Side-chain swaps in a nanobody against YoeB

The target is endoribonuclease YoeB from Pleurocapsales, possibly one domain of it: MSRAVVFDRQFRDDLRWWFRKDKKISDRILNLVEATIADPFTGIGKPEHLKYFPGSRWSRRINQEHRLVYQVSDHKIVFLQCRYHY

The starting nanobody, numbered sequentially along its chain: QVQLQESGGGLVQAGGSLRLTCALSERTYGILTLGWFRQPPGKEREFVASLLTRLGITHYTDSVKGRFTISRDNAENTLYLQMNSLKTEDTAVYYCAAAIVFPDYDEGDYDYWGQGTQVTVSS

Modelled complex:
Amino acid sequence: MSRAVVFDRQFRDDLRWWFRKDKKISDRILNLVEATIADPFTGIGKPEHLKYFPGSRWSRRINQEHRLVYQVSDHKIVFLQCRYHY
Amino acid sequence: QVQLQESGGGLVQAGGSLRLTCALSERTYGILTLGWFRQPPGKEREFVASLLTRLGITHYTDSVKGRFTISRDNAENTLYLQMNSLKTEDTAVYYCAAAIVFPDYDEGDYDYWGQGTQVTVSS
Repeated sequence: MSRAVVFDRQFRDDLRWWFRKDKKISDRILNLVEATIADPFTGIGKPEHLKYFPGSRWSRRINQEHRLVYQVSDHKIVFLQCRYHY
Repeated sequence: QVQLQESGGGLVQAGGSLRLTCALSERTYGILTLGWFRQPPGKEREFVASLLTRLGITHYTDSVKGRFTISRDNAENTLYLQMNSLKTEDTAVYYCAAAIVFPDYDEGDYDYWGQGTQVTVSS
């Protein structure tokens, strides 16, 4: 069974900001979201487990300054933010 | 700047079908979610269905699962709601809506709205 997909308020605010500021980065973020839904642990953006954060928190590289941050459980993926690190 | 216009509403007997259409005035570029809401007589507007356009993910409120299907035609820039096995409880003004993000079923997160089309289901 596929995991449910949840978009946290912070992630949605970040994405609105990117759409206003840089459409190429917005496209990159959407590609990373698609890849994460397909396989949260491998693929583009160098998925990395963030061991010092609560839960199963992961990141993928958007660019040098920014990360897509998400949390993975057996039942769902929660997209937490897509601006800055962490 | 995105304008939405619903059509296809009308009077139908219980058990019947209707297909609602929502025409979008511009390409859906930057629109990540399309949705349908309805306002029954004397009640607050409620979520019916959504389509996350790029991801292809659909969501439905429980009362319409298995009876309603949300879909779109990118070439025609059109959103559809196929409503089958209609019940008198489905009587409402139906609104299409669009969002530039991924809303959480909350109408407050949708950015653009149509004016609505009346659906009346008689017994």

All structures and effects on binding here are computed predictions, and none has been measured.

What does Tyr29→Phe do in the nanobody's CDR1?

Result: predicted binding is unchanged. Both rings lie against the target's Lys23, so the hydroxyl seems dispensable in this pose. The starting design remains the parent, the best design so far, on which the next candidate is built.

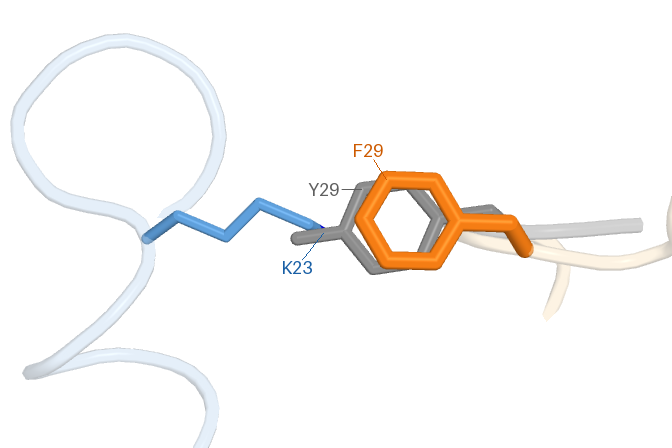
Tyr29→Phe beside target Lys23, with the old side chain gray, the new one orange and the target's residues blue. Throughout, dashed lines are the polar contacts of just the one model drawn; only those that persist from model to model count as bonds in the text.

What about Gly30→Ala, next door in CDR1?

Result: predicted affinity stays about level. The added methyl turns a glancing touch on target Phe19 into packing, but the binder's Val101 leaves target Arg12 and its Asp109 loses a backbone hydrogen bond with target Arg16. These changes may cancel, and the parent stands.

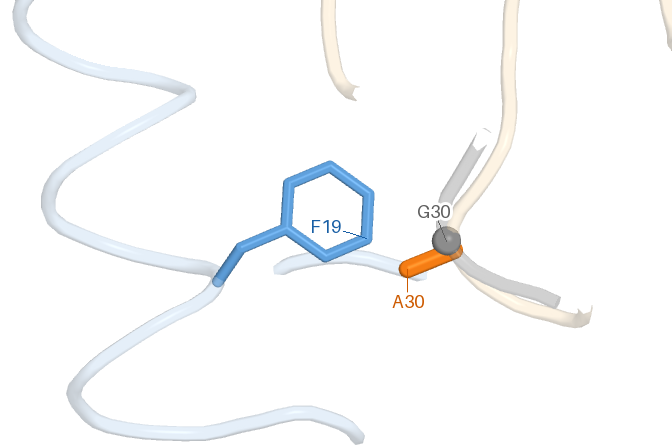
Gly30→Ala beside target Phe19.

How does a candidate fare with Arg54→His/Phe102→Lys/Asp109→Tyr, spanning CDR2 and CDR3?

Result: a large predicted loss, with no reliable pose. In the parent, Arg54 forms a salt bridge with target Glu34 and a hydrogen bond with Asn31. Phe102 sits against the target's hydrophobic Phe7, Phe11, Leu15 and Leu30, while Asp109 pairs with its Arg9 and Arg12. Weakening charge pairs and putting lysine against a nonpolar patch could each hurt, but their effects cannot be separated here.

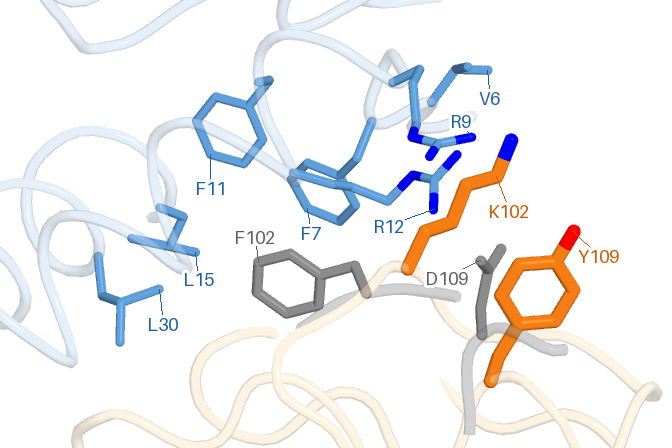
Phe102→Lys and Asp109→Tyr, with target residues including Phe7, Arg9, Phe11, Arg12, Leu15 and Leu30.

What happens when CDR2 takes Leu55→Ala?

Result: the candidate is predicted to bind more weakly. Leucine rests on Glu34 and Ile37 of a target helix, and with alanine the model finds no dependable placement. This parent probably needs the longer side chain's reach, so leucine stays.

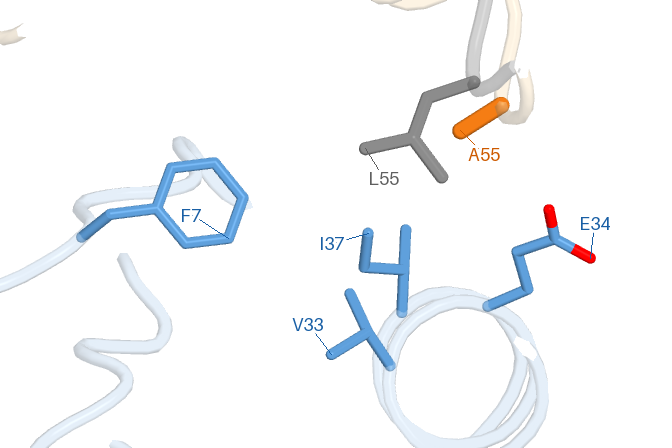
Leu55→Ala near target Phe7, Val33, Glu34 and Ile37.

Does Asp111→Thr in CDR3 make a difference?

Result: predicted binding is essentially unchanged. Aspartate's salt bridge to target Arg16 disappears, and threonine finds no lasting partner. The binder's Ile100 and Asp109 also let go of Arg16. The contacts do not explain why this costs so little, and the swap is not kept.

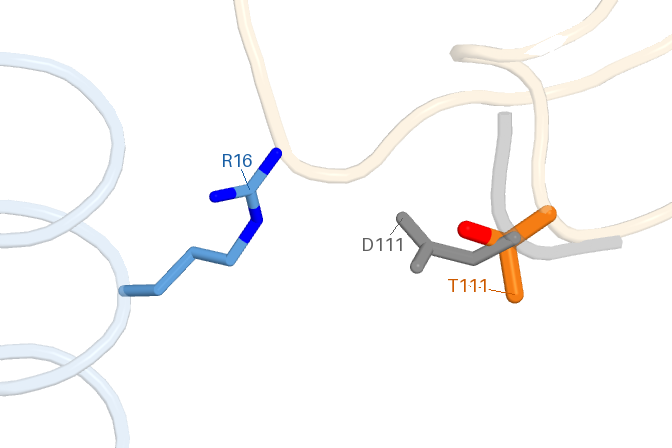
Asp111→Thr beside target Arg16.

What follows from Pro103→Ala, also in CDR3?

Result: predicted affinity increases. Either residue only grazes target Arg12, but the surroundings adjust. Among other changes, the binder's Ile100 moves from target Arg16 to Phe19, and its Ile57 meets target Val5. Proline's ring restricts the backbone, so removing it may let the loop settle better. This candidate becomes the parent.

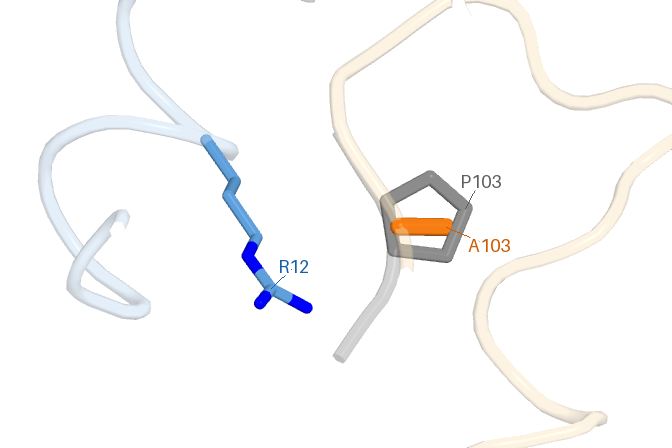
Pro103→Ala beside target Arg12.

On this parent, what does Asp111→Leu do?

Result: predicted binding is greatly reduced. The salt bridge to target Arg16 is removed, and no convincing complex emerges. Threonine was tolerated on the earlier parent, so the missing charge may be only part of the story. A bulkier, nonpolar group may suit this charged spot poorly, or the altered loop may depend more on the bridge.

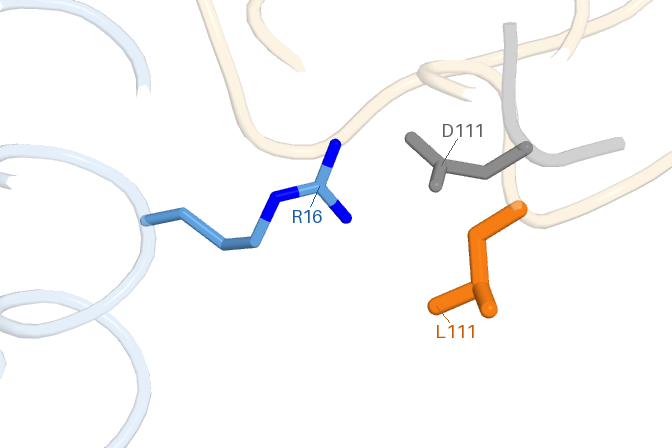
Asp111→Leu beside target Arg16.

And Val101→Gly, within the same loop?

Result: a large predicted gain. Valine leaned on target Arg16, whereas glycine merely brushes Leu15 and Phe19. Its neighbors in the binder pick up contacts, Ile100 with target Arg16 and Phe102 with target Arg12. Dropping the branched side chain plausibly gives the loop room and freedom to fit against the helix. Gly101 joins Ala103 in the new parent.

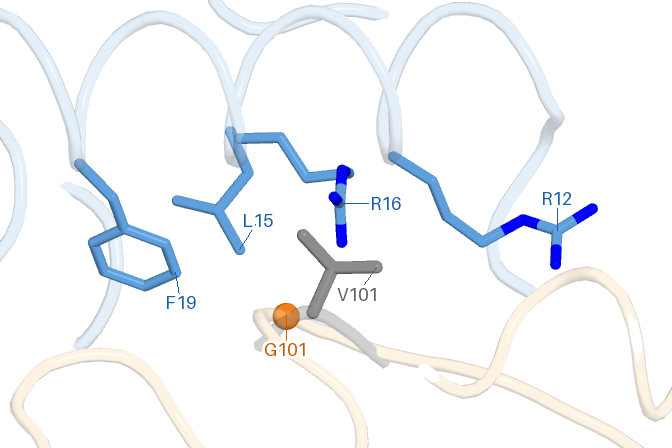
Val101→Gly among target Arg12, Leu15, Arg16 and Phe19.

What does the neighboring swap, Phe102→Gly, bring?

Result: predicted affinity falls sharply, and the pose becomes uncertain. The ring was covering target Phe7, Phe11, Arg12, Leu15 and Leu30. Glycine has no side chain to offer this largely nonpolar surface, and in this candidate nothing appears to take over the job. The parent keeps Phe102.

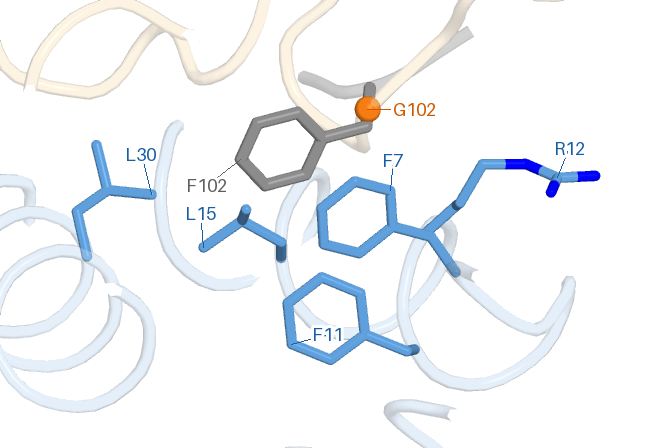
Phe102→Gly facing target Phe7, Phe11, Arg12, Leu15 and Leu30.

How does CDR3 respond to Ile100→Met?

Result: the candidate is predicted to bind far more weakly. Isoleucine packs against target Arg16 and Phe19 and makes a backbone hydrogen bond with Arg16, while methionine holds no stable contact. The nanobody shifts, and its Tyr29 loses target Phe19 and Lys23. Both side chains are hydrophobic, so isoleucine's compact, branched shape is probably what counts.

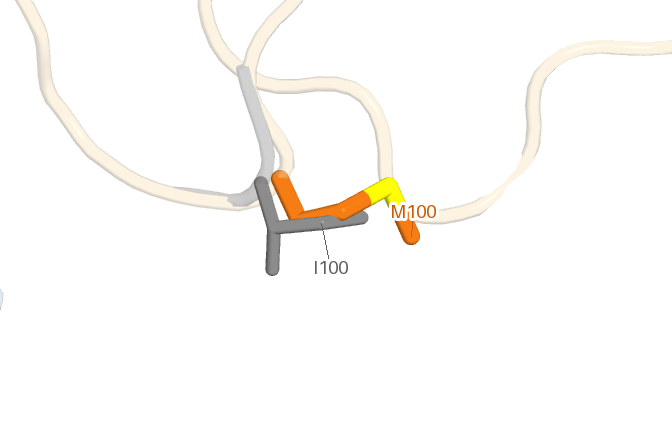
Ile100→Met, with the old binder laid onto the new pose and no target residue close enough to be drawn.

What does Leu55→Ala do now that the parent carries Gly101 and Ala103?

Result: predicted affinity is lower. Here leucine touches target Phe7 and Ile37, and alanine keeps neither steadily. As before, shortening this CDR2 side chain on its own seems to remove useful hydrophobic contact, and the parent is retained.

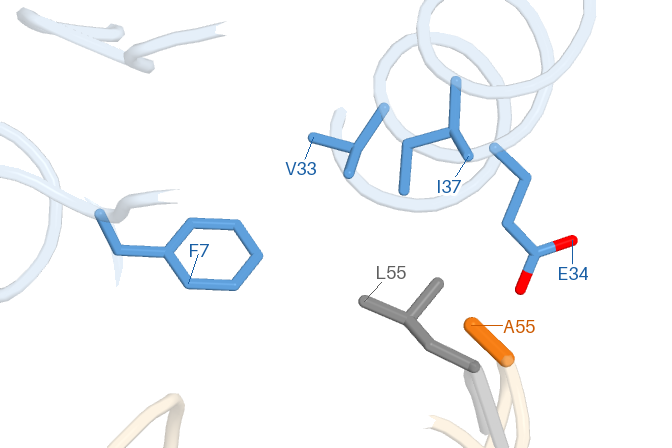
Leu55→Ala near target Phe7, Val33, Glu34 and Ile37.

What comes of Tyr29→Ser/Gly101→Val/Phe102→Leu, across CDR1 and CDR3?

Result: a large predicted loss, without a trustworthy pose. In this parent Tyr29 lies along target Phe19, Lys23, Ser26 and Asp27, hydrogen bonding to Asp27 and the backbone of Lys23. Serine is much shorter, valine restores bulk at 101, and leucine replaces the ring on the hydrophobic patch. Any of these could contribute.

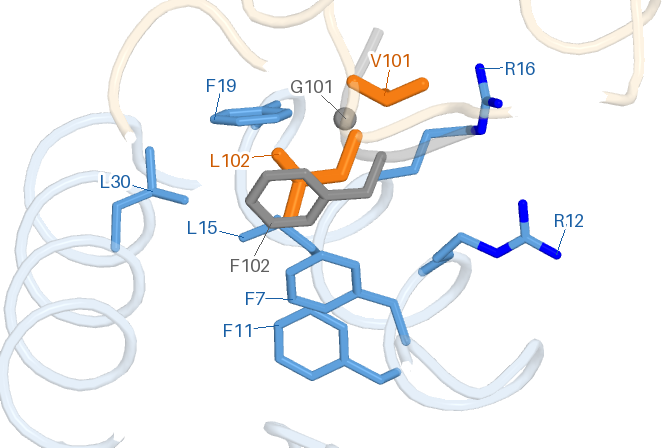
Phe102→Leu and Gly101→Val, with target Phe7, Phe11, Arg12, Leu15, Arg16, Phe19 and Leu30.

What does Phe102→Leu do by itself?

Result: predicted binding is reduced. Leucine still meets target Phe7, Phe11, Arg12 and Leu15 but no longer reaches Leu30, although the binder's Leu55 gains target Val33. The cost is smaller than with glycine, suggesting that this parent rewards fuller coverage of the patch. Phenylalanine stays.

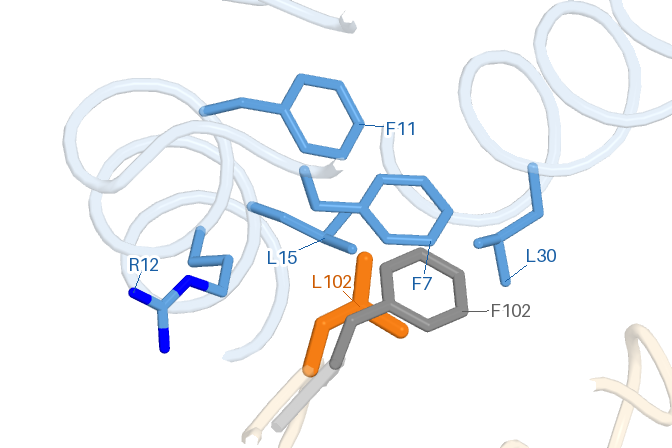
Phe102→Leu facing target Phe7, Phe11, Arg12, Leu15 and Leu30.

How does Leu52→Ile/Leu55→Ala/Phe102→Gly fare, changing CDR2 and CDR3 together?

Result: predicted binding is improved, and this candidate becomes the parent. The nanobody settles into a different pose. Ile52 touches target Val5 as well as the Phe7 that leucine reached, Ala55 rests on target Ile37, and Gly102 only skims target Phe7 and Arg12. The binder's Tyr29 leaves target Phe19 and Lys23, but its Val2 now meets Phe19, its Glu26 forms a salt bridge with Lys23, and its Leu32 gains target Phe7.

Ala55 and Gly102 each brought a predicted loss alone. Together with Ile52, they may make room for a seating in which other residues cover the same surface. Ile52 is never tried separately, so the credit belongs to the combination.

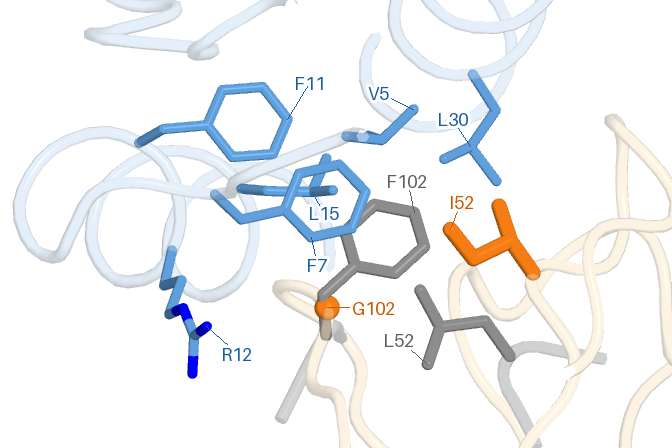
Phe102→Gly and Leu52→Ile, with target Val5, Phe7, Phe11, Arg12, Leu15 and Leu30.

From this pose, what does Tyr29→Ser/Thr33→Ser/Gly101→Val do to CDR1 and CDR3?

Result: predicted affinity decreases steeply, and the model cannot place the nanobody with confidence. The parent's Tyr29 only grazes target Leu30, and its Thr33 target Phe7. Gly101 lies near target Phe7, Phe11, Arg12, Leu15 and Arg16. Crowding by valine is a reasonable suspect, though the serines could also disturb the binder's fold.

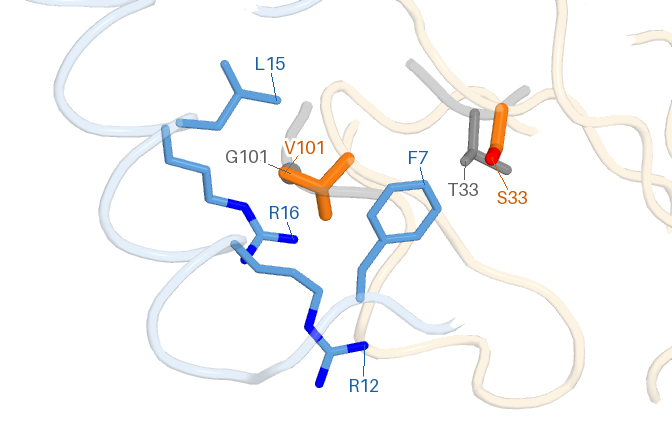
Gly101→Val and Thr33→Ser, with target Phe7, Arg12, Leu15 and Arg16.

What about Glu26→Asp in CDR1, which keeps the charge and shortens the side chain?

Result: predicted affinity is much lower. Glutamate lies against target Phe19 and forms a salt bridge with Lys23. Aspartate sustains neither contact, and the binder's Val2 loses Phe19 too. The charge apparently needs glutamate's extra methylene to reach its partner, so Glu26 stays.

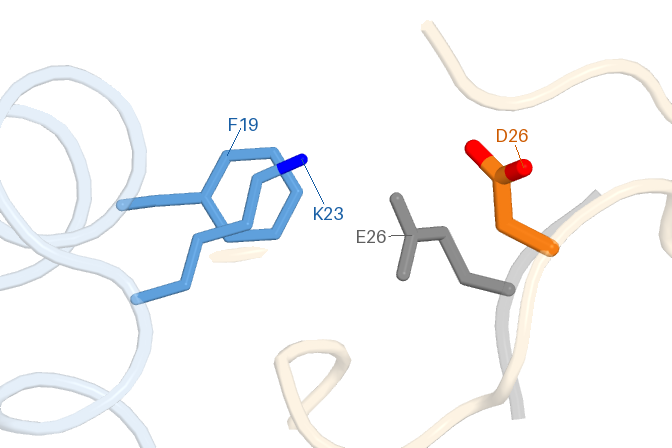
Glu26→Asp beside target Phe19 and Lys23.

How does CDR3 take Gly101→Thr?

Result: a large predicted loss, with no well-defined complex. Glycine sits close to the target helix bearing Arg12, Leu15 and Arg16. Threonine branches right next to the backbone, as valine does, and this time the swap stands alone. It supports the inference that this position needs glycine's small size or backbone freedom.

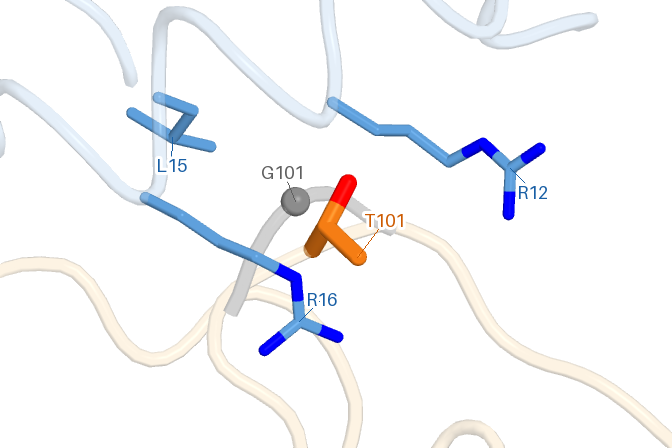
Gly101→Thr beside target Arg12, Leu15 and Arg16.

What is the effect of Asp109→Ser, farther along CDR3?

Result: the candidate is predicted to bind much more weakly. Serine preserves the backbone hydrogen bond with target Arg16 but loses the salt bridge to Arg12. That points to the negative charge as the valuable feature, and the parent keeps Asp109.

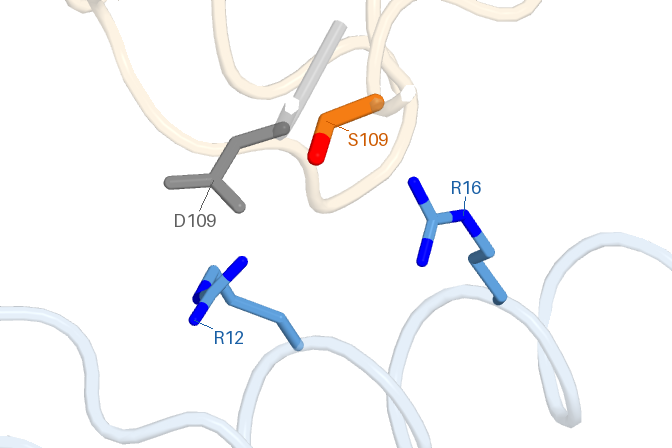
Asp109→Ser beside target Arg12 and Arg16.

What happens with Ile52→Leu/Gly101→Val/Gly102→Phe, which returns these CDR2 and CDR3 positions to their starting residues?

Result: predicted binding is greatly reduced, and no credible pose is found. The swaps replace the isoleucine on target Val5 and Phe7 and add bulk where both glycines approach target Phe7 and Arg12. Phe102 served the earlier pose, but it now comes with Val101 and without Leu55. The combination probably suits neither seating, though no single swap can be blamed.

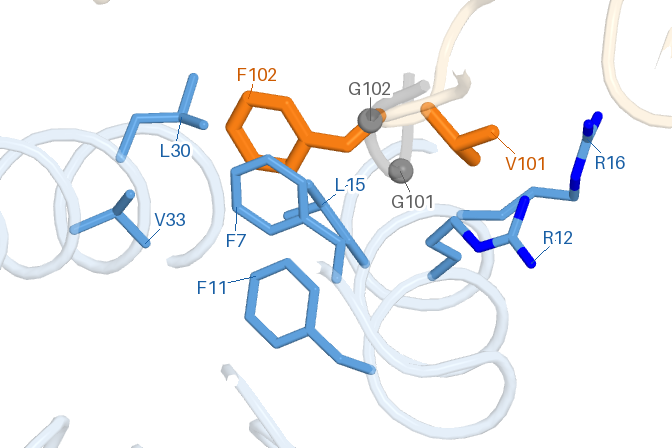
Gly102→Phe and Gly101→Val, with target residues including Phe7, Phe11, Arg12, Leu15, Arg16 and Leu30.

The best design overall carries Leu52→Ile/Leu55→Ala/Val101→Gly/Phe102→Gly/Pro103→Ala. It has a confidently modeled interface and a large predicted gain over the start.

Its sequence is: QVQLQESGGGLVQAGGSLRLTCALSERTYGILTLGWFRQPPGKEREFVASLITRAGITHYTDSVKGRFTISRDNAENTLYLQMNSLKTEDTAVYYCAAAIGGADYDEGDYDYWGQGTQVTVSS

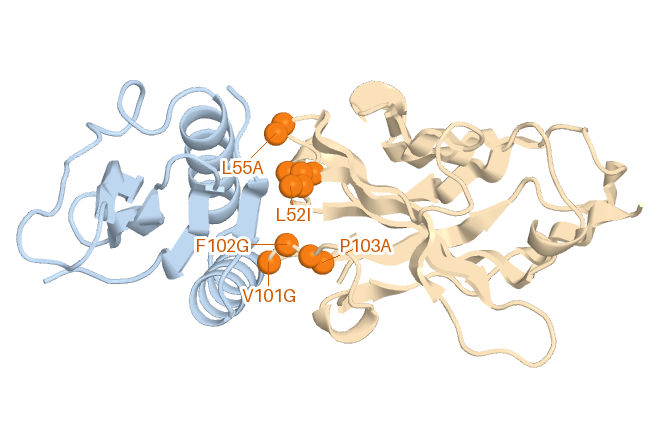
The whole final complex, with the target pale blue, the binder pale orange and side chains that differ from the start as orange spheres.

What, then, does this target want from a binder? The predictions favor hydrophobic cover for its nonpolar surface. In the final pose, the binder's Leu32 covers target Phe7, Phe11, Leu15 and Leu30, much as Phe102 once did. Ile52 lies on target Val5 and Phe7, Ala55 on Ile37, the framework's Val2 on Phe19, and the branched Ile100 on Arg16 and Phe19.

Around that surface, they favor opposite charges with enough reach: binder Glu26 for target Lys23, Asp109 for Arg12, and Asp111 for Arg16, although threonine was tolerated at 111 early on. The binder's Arg54 pairs with target Asp27 and Glu34 and hydrogen bonds to Asn31, but is never tested alone.

They also favor a slim CDR3, with glycine at 101 and alanine rather than proline at 103. The things to avoid in the binder are branched side chains at 101, methionine at 100, leucine at 111, a shorter acid at 26 and loss of the charge at 109. Small residues at 55 and 102 are favored only together and alongside Ile52, where the nanobody takes a pose that keeps the target's hydrophobic surface covered.